Designing an antibody against a VRR-NUC domain protein

The target is a VRR-NUC domain-containing protein from Pyramidobacter. Its site combines a helix rich in aromatic and basic side chains with neighbouring loops, a strand and a second helix.

Target sequence: MLEKDLEKYFNAAAERKGYMSLKFVSPAWRGVPDRIVFGAGRCYLVEFKNGLEGRLSKLQEFMFWRFKIRGFPVTVLRTKEEVDLFVDGLSSVRLSASGDRVDP

Starting antibody Fv: VH: EVQLVESGGGLVQPGGSLRLSCATSGYTYEFYIFHWMRQAPGKGLEWVAGIEAEFGLKSHNQRFMDRFTISVDKSTSTAYMQMNSLRAEDTAVYYCARHDFGDDEDSQTDDFVWGQGTLVTVSS VL: DIQMTQSPSSLSASVGDRVTITCRASQDIYSSLNWYQQKPGKAPKLLIYYGSRLASGVPSRFSGSGSGTDYTLTISSLQPEDFATYYCQQDYFAPLTFGQGTKVEIK

In silico complex, binder last:
């Protein structure tokens, strides 16, 4: 499965639960994860790799540690099963007719 | 070959303080992370703290409250751990470990390197 | 904190045996798991990182597998130099945490 196919699958599943998945780009910083994901008052960082053979670069490993120690671990998803596991763990978000959150 | 040498261990009374050092020798990289781990006699390994060298961003195991503080001197590639309010249960071999991040993905120096350990004994 | 539970706590095996050690995390860690070998009086040595990657210079008889919460270290044909204690360690969340260790003794 190509990383782009896995990413597309993830985005659809996350959006169904009311999460906003954005491409994460940092021109000054190499090794940032593929996506930043928002919903239910929380932020998640996600990286996609092709199967168990996919590898983080050393710059990604170093950058991901920086996020981790600030309380934002980067979740590396390599299979559809791992995506399902991650997305199933997310709380659903419902928006009111005005787009406001249902809960405080 | 990258080597780490811990120092500063020894015998100290309860309530006392020690400062551990971890000096790097050999070829090094610009980006790296130091960790301190410990191992009480006959027990398993425990992570104490970590620090990345570029910005000095650090994380401490909250199990030790604020008693232990990691730091790094980038100019000398030396990590430190200040240990205060020491207790008998802090008796352990303290290891530093270093993870280097090279420019080249194929660098053979990207593995974790551990020091030999330094013994801290806390007793009356 | 993520708790790591190893099984068994010790085992005895003969040279040439296949040895399997398991490690269970208290939550999903998405393969952010390392395996270490420690011989008496020595510092730990990294064997496997990221769940299944062999560290530099580690013999191919060592392998790592697993996903989610359950991970396994396998030694395909035990050698005399493999007598040691083995630890798993997660690096998904801080604080980093180790399993309690598995002591492998030659029968």
């Amino acid at each position: 499965m190509l990383e782009k196919d896995l990413e597309k699958y993830f985005n659809a599943a996350a959006e169904r639960k009311g999460y906003m998945s954005l491409k994460f780009v940092s021109p000054a910083w190499r090794g940032v994860p593929d996506r930043i994901v928002f919903g239910a008052g929380r932020c998640y960082l996600v990286e996609f790799k092709n199967g168990l053979e996919g590898r983080l670069s050393k710059l990604q490993e170093f950058m991901f540690w920086r996020f981790k120690i600030r309380g934002f671990p980067v979740t590396v998803l390599r299979t559809k099963e791992e995506v399902d596991l991650f997305v199933d763990g997310l709380s659903s978000v419902r928006l009111s007719a005005s787009g406001d959150r249902v809960d405080p | 070959e990258v080597q780490l040498v811990e120092s500063g261990g020894g015998l100290v009374q309860p309530g006392g303080s020690l400062r551990l050092s971890c000096a790097t020798s050999g070829y090094t990289y610009e980006f790296y992370i130091f960790h301190w781990m410990r191992q009480a006699p006959g027990k398993g390994l425990e992570w104490v703290a970590g620090i990345e060298a570029e910005f000095g961003l650090k994380s401490h195991n909250q199990r030790f409250m604020d008693r232990f503080t990691i730091s790094v001197d980038k100019s000398t590639s030396t990590a430190y751990m200040q240990m205060n309010s020491l207790r008998a249960e802090d008796t352990a071999v303290y290891y530093c470990a270093r993870h280097d991040f090279g420019d080249d993905e194929d660098s053979q120096t990207d593995d974790f390197v551990w020091g030999q350990g330094t013994l801290v004994t806390v007793s009356s | 904190d993520i708790q790591m539970t190893q099984s068994p706590s010790s085992l005895s095996a003969s040279v040439g045996d296949r040895v399997t050690i398991t490690c269970r995390a208290s939550q999903d860690i998405y393969s952010s798991l390392n395996w270490y070998q420690q011989k008496p009086g020595k510092a730990p040595k990294l064997l496997i990182y990221y769940g299944s990657r062999l560290a530099s210079g580690v013999p191919s008889r060592f392998s790592g597998s697993g996903s989610g919460t359950d991970y396994t270290l396998t030694i395909s044909s035990l050698q005399p130099e493999d007598f040691a204690t083995y630890y798993c360690q997660q690096d998904y969340f801080a604080p980093l945490t180790f399993g309690q260790g598995t002591k492998v003794e030659i029968k």

Antibody residues are marked HC (heavy chain) or LC (light chain) and numbered sequentially along each chain; unmarked residues belong to the target. Every structure and effect here comes from computing and comparing models, with nothing measured. Each set of replacements is made on the best design so far, the working design, and judged against it.

1. Would HC Tyr32Met + HC Phe101Met + LC Tyr92Ala tighten or loosen the grip? HC Tyr32 grazes Phe62, HC Phe101 rests against Lys58, Glu61 and Phe62, and LC Tyr92 covers Pro73 and hydrogen-bonds to Thr75. Prediction: Loosen it greatly. No reliable pose emerges, so lost aromatic packing is only a possible cause.

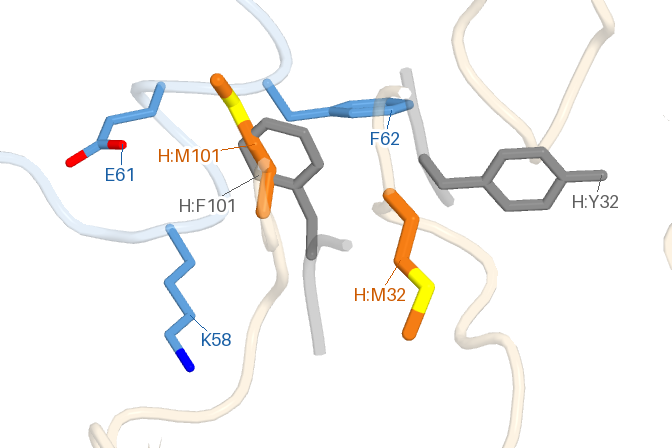
HC Phe101Met + HC Tyr32Met near Lys58, Glu61 and Phe62, with old side chains gray, new ones orange and target residues blue. The close-ups each come from a single predicted structure, whose polar contacts are dashed; a bond that most other predictions lack is treated as absent in the text.

2. Would I regret ordering HC Phe31Tyr + HC Leu57Ala? The old residues touch Phe62 and Arg70, respectively. Prediction: No, binding improves greatly. Both contacts survive, HC Glu52 gains a salt bridge to Arg70, and HC Phe101 reaches Trp65. The smaller alanine may make room for that bridge. This becomes the working design.

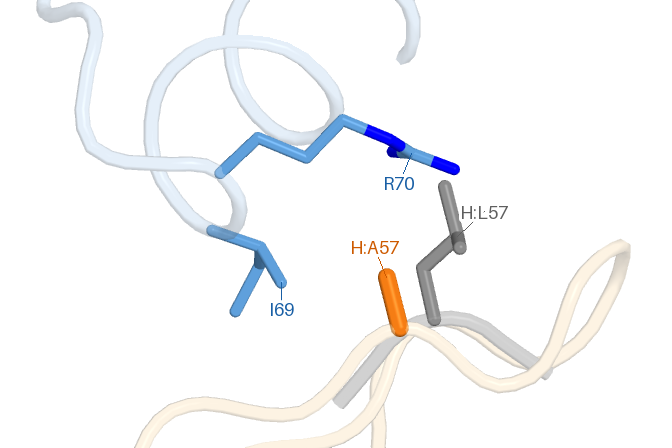
HC Leu57Ala beside Ile69 and Arg70.

3. Does HC Tyr32Gln + HC Glu52Gln + HC Phe55Leu make the binder less sticky? HC Tyr32 skims Phe62, HC Glu52 pairs with Arg70, and HC Phe55 lies against Trp29 and Arg66. Prediction: Yes, far less sticky. HC Gln52 hydrogen-bonds to the Phe62 backbone, probably poor compensation for losing both the Arg70 salt bridge and HC Glu54's bridge to Arg66.

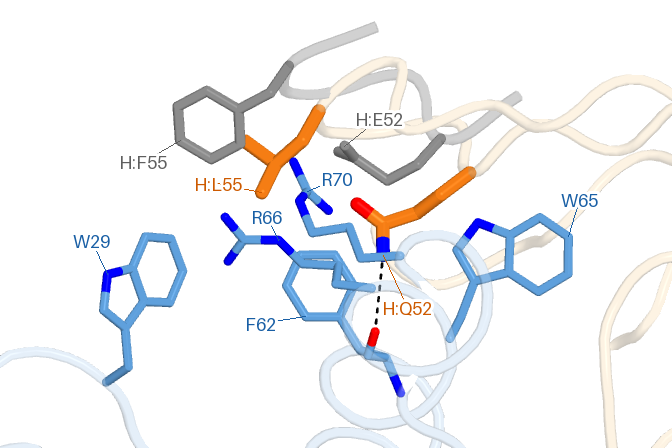
HC Glu52Gln + HC Phe55Leu among Trp29, Phe62, Arg66 and Arg70.

4. Would HC Phe55Glu + HC His99Arg strengthen or weaken the hold? The phenylalanine contacts Trp29 and Arg66, the histidine Trp65. Prediction: Weaken it. The replacements form salt bridges to Arg66 and Glu61, respectively, but HC positions 99 and 101 leave Trp65, and HC Glu52 switches from Arg70 to Arg66. Those losses may outweigh the gains.

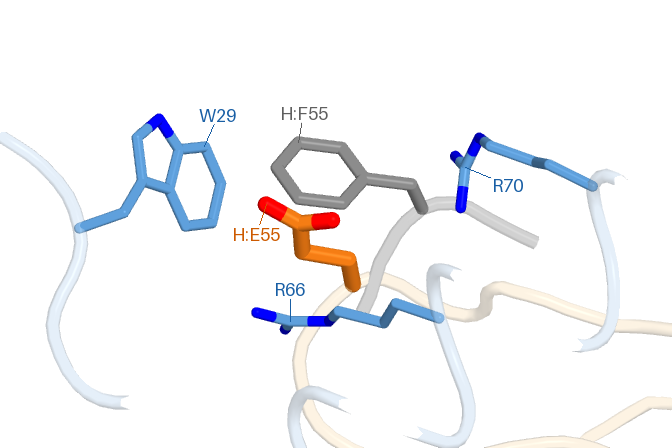
HC Phe55Glu with Trp29, Arg66 and Arg70.

5. Is HC Lys58Ile + HC His99Met + HC Asp104Tyr an order I'd regret? HC His99 meets Trp65, while HC Lys58 grazes Ile69 and HC Asp104 grazes the target's Lys58. Prediction: Not really; binding is about unchanged. Methionine keeps the Trp65 contact, and tyrosine adds packing on Lys58 and Leu59 without evident net benefit.

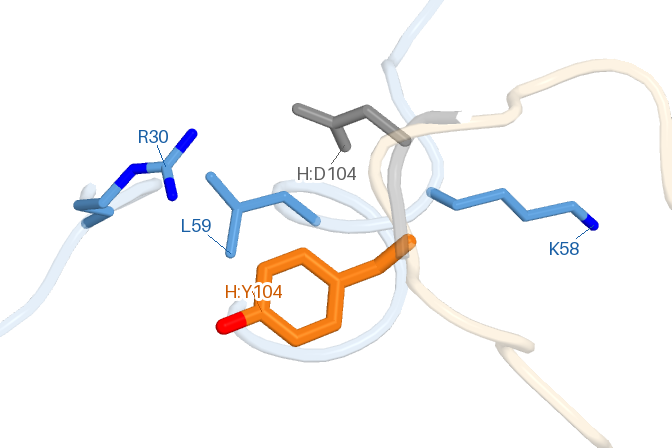
HC Asp104Tyr near Lys58 and Leu59, with the old binder overlaid on the new pose.

6. Is the binder less sticky with HC Phe55Glu + HC Lys58Thr + LC Ala94Val? HC Phe55 touches Trp29 and Arg66, HC Lys58 brushes Ile69, and LC Ala94 has no stable contact. Prediction: No, stickier. HC Glu55 bridges both Arg66 and Arg70, and LC Val94 meets Lys68; either could help. This becomes the working design, and hints that HC His99Arg was the liability in design 4.

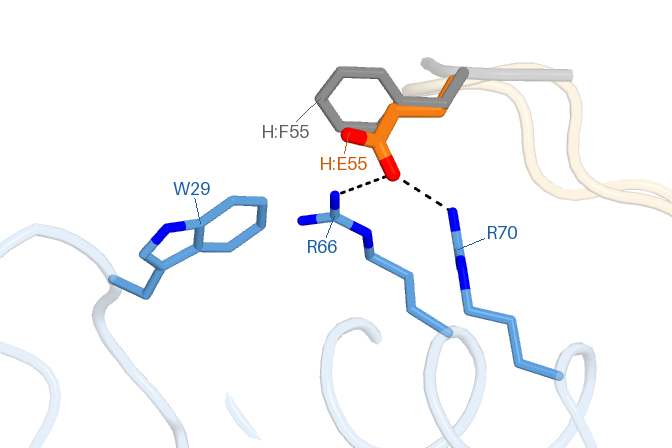
HC Phe55Glu beside Trp29, Arg66 and Arg70.

7. Would HC Glu55Gln + LC Tyr50Asp tighten or loosen the grip? The glutamate pairs with Arg66 and Arg70, and the tyrosine leans on Arg78. Prediction: Neither, likely. Glutamine hydrogen-bonds to Arg66 and Arg70, and HC Glu52 gains a bridge to Arg66. That may offset the lost charge and the Arg78 contacts given up by LC positions 31 and 50.

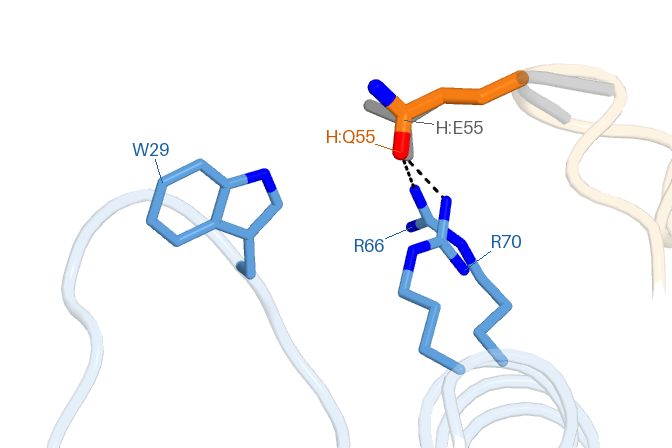
HC Glu55Gln near Trp29, Arg66 and Arg70.

8. Would I regret HC Thr58Gln + HC Ser59Asp + LC Val94Ile? HC Ser59 sits against Ile69, which HC Thr58 only skims, and LC Val94 touches Lys68. Prediction: Probably; binding gets much worse. There is no dependable pose to inspect, though a charge pressed against hydrophobic Ile69 could be costly.

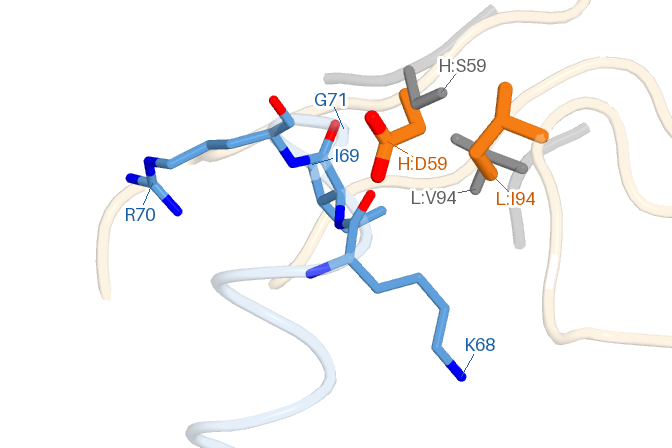
HC Ser59Asp + LC Val94Ile near Lys68 and Ile69, overlaid on the earlier design's pose.

9. Does HC Ser59Thr + HC Phe101Met reduce stickiness? The serine contacts Ile69, and the phenylalanine spans Glu61, Phe62 and Trp65. Prediction: Yes, less sticky. Threonine adds a Trp65 contact, but methionine trades Trp65 for Lys58, and HC Glu52 loses its Arg70 bridge. A flexible chain may suit this aromatic patch less than a ring does.

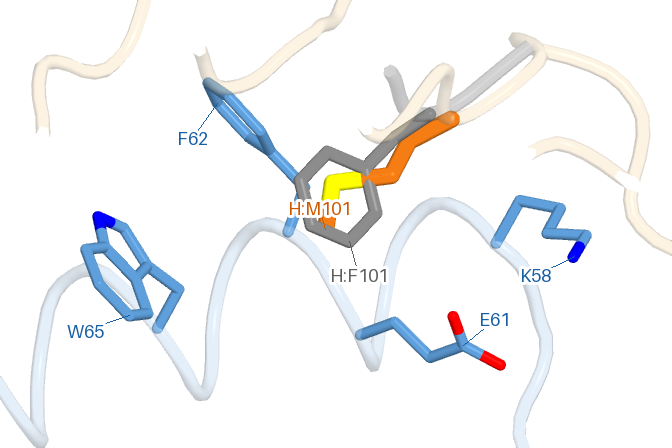
HC Phe101Met with Lys58, Glu61, Phe62 and Trp65.

10. Would HC Tyr31Phe + HC Gly50Ser + HC Thr109Val firm up or relax the grip? HC Tyr31 rests on Phe62; the others brush Ile69 and Lys58, respectively. Prediction: Neither, likely. These contacts persist, suggesting that the hydroxyl added in design 2 is dispensable.

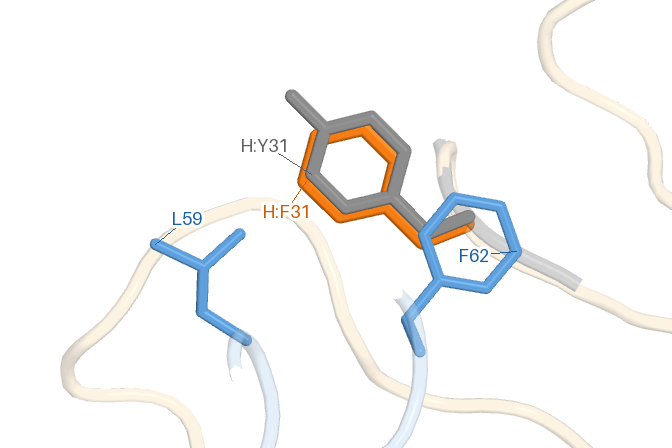
HC Tyr31Phe beside Leu59 and Phe62.

11. Would I be sorry to order HC Asp104Trp + LC Tyr30Gly? Here the aspartate touches Ser57 and hydrogen-bonds to the Lys58 backbone, while the tyrosine covers Thr75, Leu77 and Phe86. Prediction: Probably; binding falls sharply. Tryptophan reaches Lys58, Leu59 and Phe62, but glycine only skims Thr75 and Val76. Uncovering the tyrosine's largely hydrophobic patch is a likely cost.

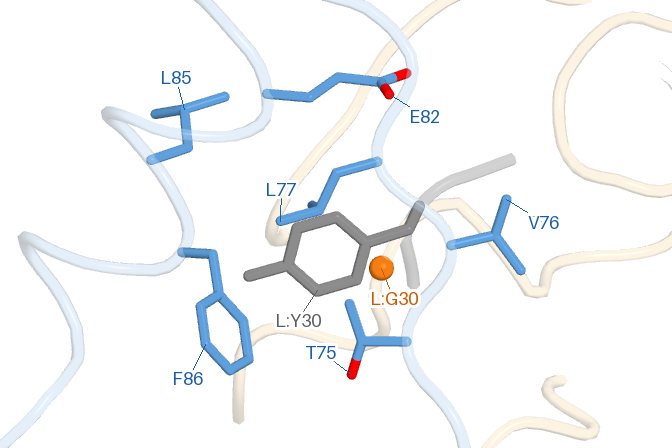
LC Tyr30Gly near Thr75, Val76, Leu77 and Phe86.

12. Does HC His35Ile + HC Glu52Lys + HC Glu55Ala leave the binder less sticky? The histidine meets Trp65, and both glutamates engage Arg66 and Arg70. Prediction: Yes, far less sticky. The pose is too uncertain to read, but removing two acids and adding a positive charge beside arginines plausibly turns attraction into repulsion.

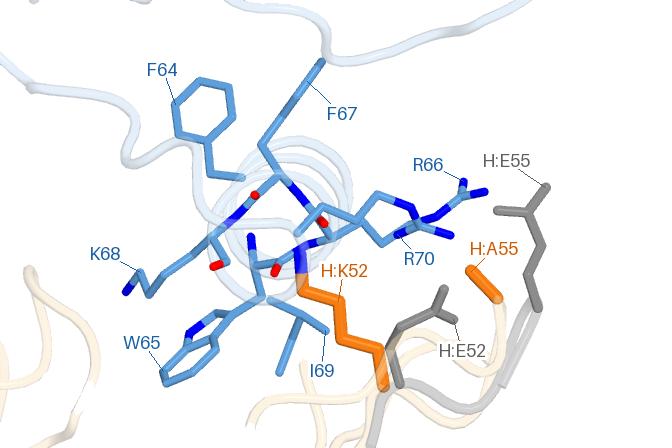
HC Glu52Lys + HC Glu55Ala near Trp65, Arg66 and Arg70, overlaid on the earlier design's pose.

13. Would LC Ser31Arg + LC Phe93Thr tighten or loosen the grip? The serine hydrogen-bonds to Arg78, and the phenylalanine lies on Pro73. Prediction: Tighten it. Threonine keeps the Pro73 contact, while arginine reaches Leu52 and forms a salt bridge with Glu82, which may outweigh its closeness to positive Arg78. This becomes the working design.

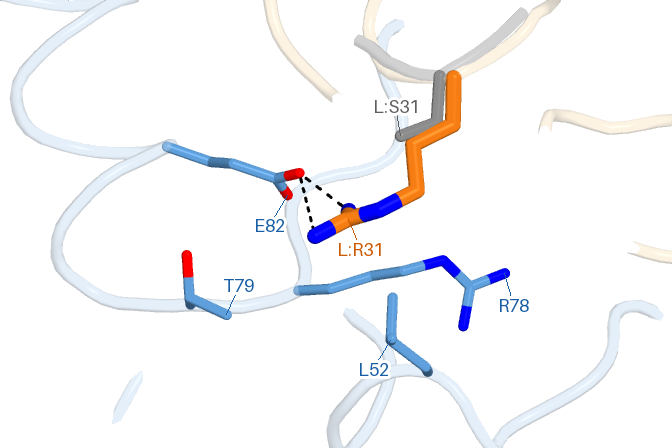
LC Ser31Arg among Leu52, Arg78 and Glu82.

14. Is HC Ile33Phe + LC Leu96Ile something I'd regret ordering? Both old residues touch Trp65, and HC Ile33 also meets Phe62. Prediction: Not really; binding stays about level. Those contacts remain and the ring adds Arg66 and Ile69, but HC Glu52 moves its bridge from Arg70 to Arg66, perhaps cancelling any gain.

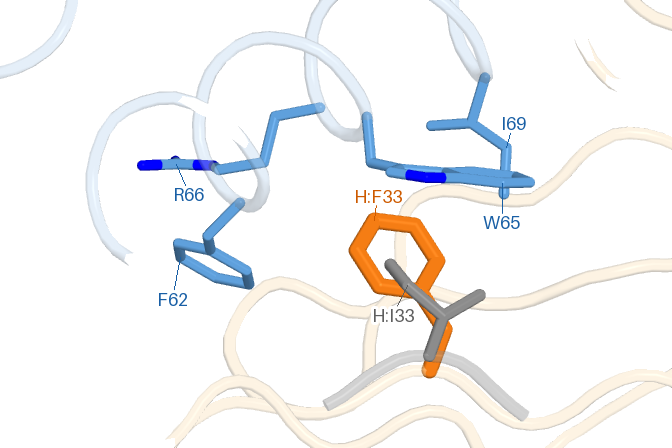
HC Ile33Phe with Phe62, Trp65, Arg66 and Ile69.

15. Is the binder less sticky with LC Tyr50Glu + LC Val94Trp? The tyrosine rests against Arg78 and hydrogen-bonds to it; the valine contacts Lys68. Prediction: Yes, less sticky. Glutamate pairs with Arg78 but approaches negative Glu61, and tryptophan only grazes Lys68 and Ile69. Repulsion, poorer packing or both could be responsible.

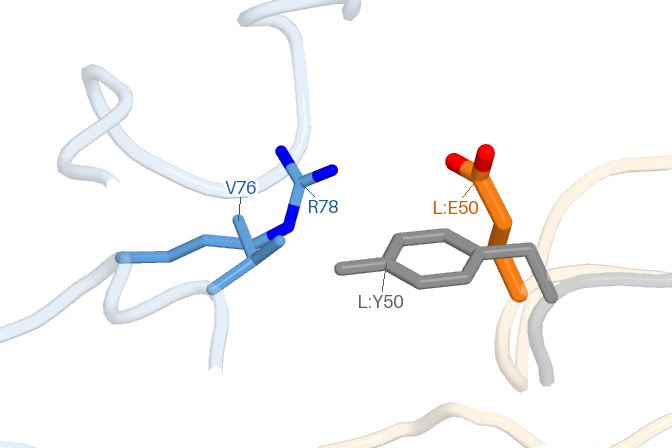
LC Tyr50Glu beside Val76 and Arg78.

16. Would HC Tyr32Leu + LC Tyr30Lys strengthen or weaken the hold? HC Tyr32 brushes Phe62, while LC Tyr30 spans Thr75, Leu77 and Phe86. Prediction: Weaken it greatly. Leucine still brushes Phe62, but lysine retains only Thr75, and LC Asp28 and LC Tyr92 lose packing too. As in design 11, the hydrophobic patch seems to need its ring.

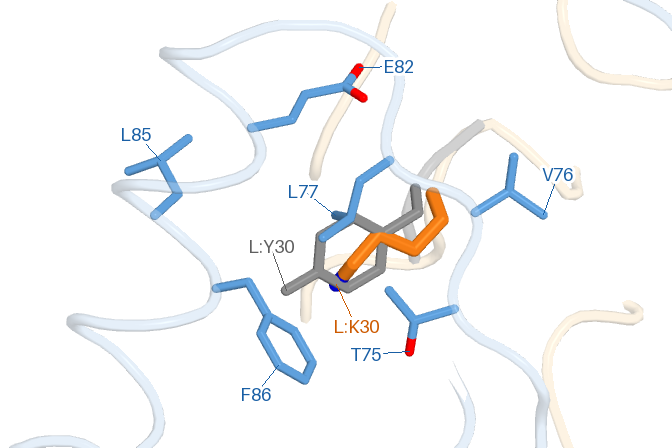
LC Tyr30Lys near Thr75, Leu77, Leu85 and Phe86.

17. Would I regret ordering HC Phe101Ile + LC Tyr49Phe? HC Phe101 covers Glu61, Phe62 and Trp65, while LC Tyr49 scarcely reaches Arg55. Prediction: Probably; binding gets worse. LC Phe49 has no lasting contact, and isoleucine trades Trp65 for Lys58, as methionine did. This again suggests that a ring fits better there.

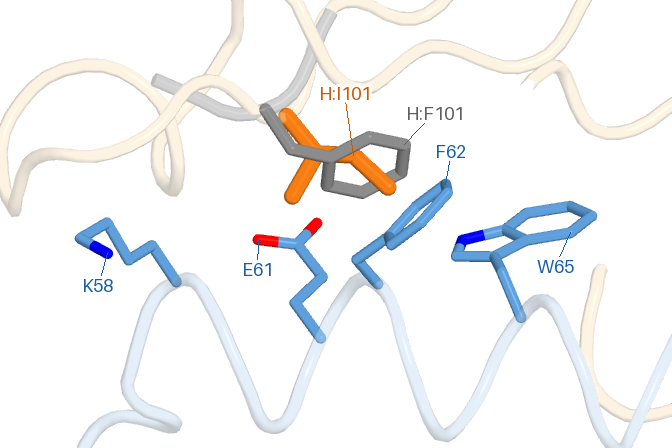
HC Phe101Ile with Lys58, Glu61, Phe62 and Trp65.

18. Does HC Tyr31Asn + HC Asp104Glu + LC Tyr49Arg reduce stickiness? HC Tyr31 sits on Phe62; the others skim Lys58 and Arg55, respectively. Prediction: No, about equally sticky. Asparagine keeps Phe62, glutamate hydrogen-bonds to the Lys58 backbone, and arginine pairs with Glu61. LC Tyr50 leaves Arg78 for Glu61, possibly balancing the gains.

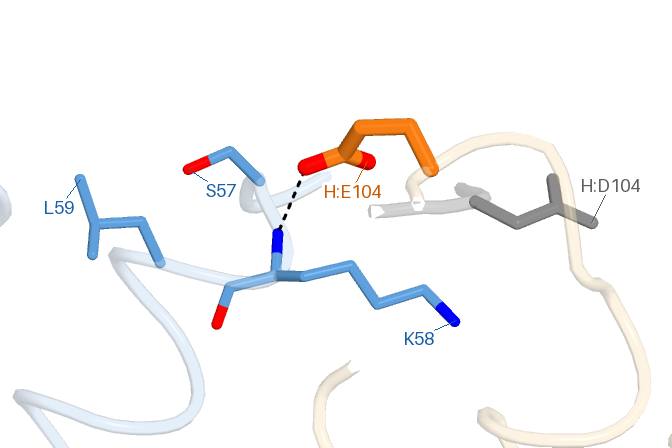
HC Asp104Glu beside Ser57, Lys58 and Leu59.

The best overall is design 13, predicted to bind far better than the start and modelled with a confident interface. It carries HC Phe31Tyr + HC Phe55Glu + HC Leu57Ala + HC Lys58Thr + LC Ser31Arg + LC Phe93Thr + LC Ala94Val.

Final sequence: VH: EVQLVESGGGLVQPGGSLRLSCATSGYTYEYYIFHWMRQAPGKGLEWVAGIEAEEGATSHNQRFMDRFTISVDKSTSTAYMQMNSLRAEDTAVYYCARHDFGDDEDSQTDDFVWGQGTLVTVSS VL: DIQMTQSPSSLSASVGDRVTITCRASQDIYRSLNWYQQKPGKAPKLLIYYGSRLASGVPSRFSGSGSGTDYTLTISSLQPEDFATYYCQQDYTVPLTFGQGTKVEIK

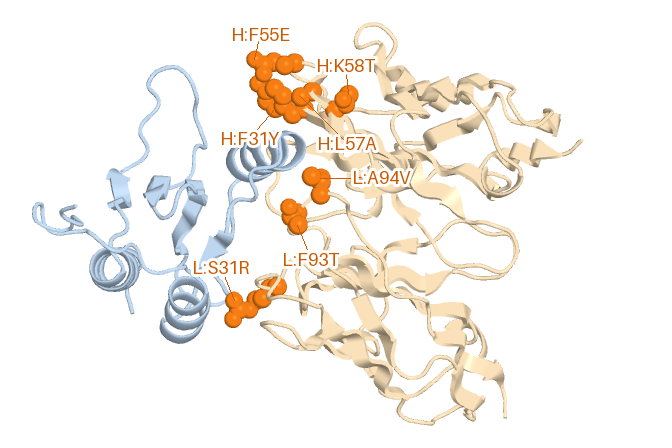
The final complex, with the target pale blue, the binder pale orange and side chains that differ from the start as orange spheres.

Because replacements always come in groups, the preferences of single positions are inferred. The predictions favor two aromatic anchors: HC Phe101 against Phe62 and Trp65, and LC Tyr30 over Thr75, Leu77 and Phe86. LC Tyr92, on Pro73 and Thr75, may be another. Facing Arg66 and Arg70, they favor glutamate at HC 52, glutamate or glutamine at HC 55, and a small residue at HC 57. Arginine at LC 31 and valine at LC 94 accompany predicted gains, while HC 31 and HC 104 tolerate variety.

The models argue against stripping the anchor rings, neutralizing or reversing HC Glu52 and, more tentatively, placing aspartate at HC 59, arginine at HC 99 or tryptophan at LC 94. They favor keeping the aromatic packing and the arginines' partners over adding contacts at the edge.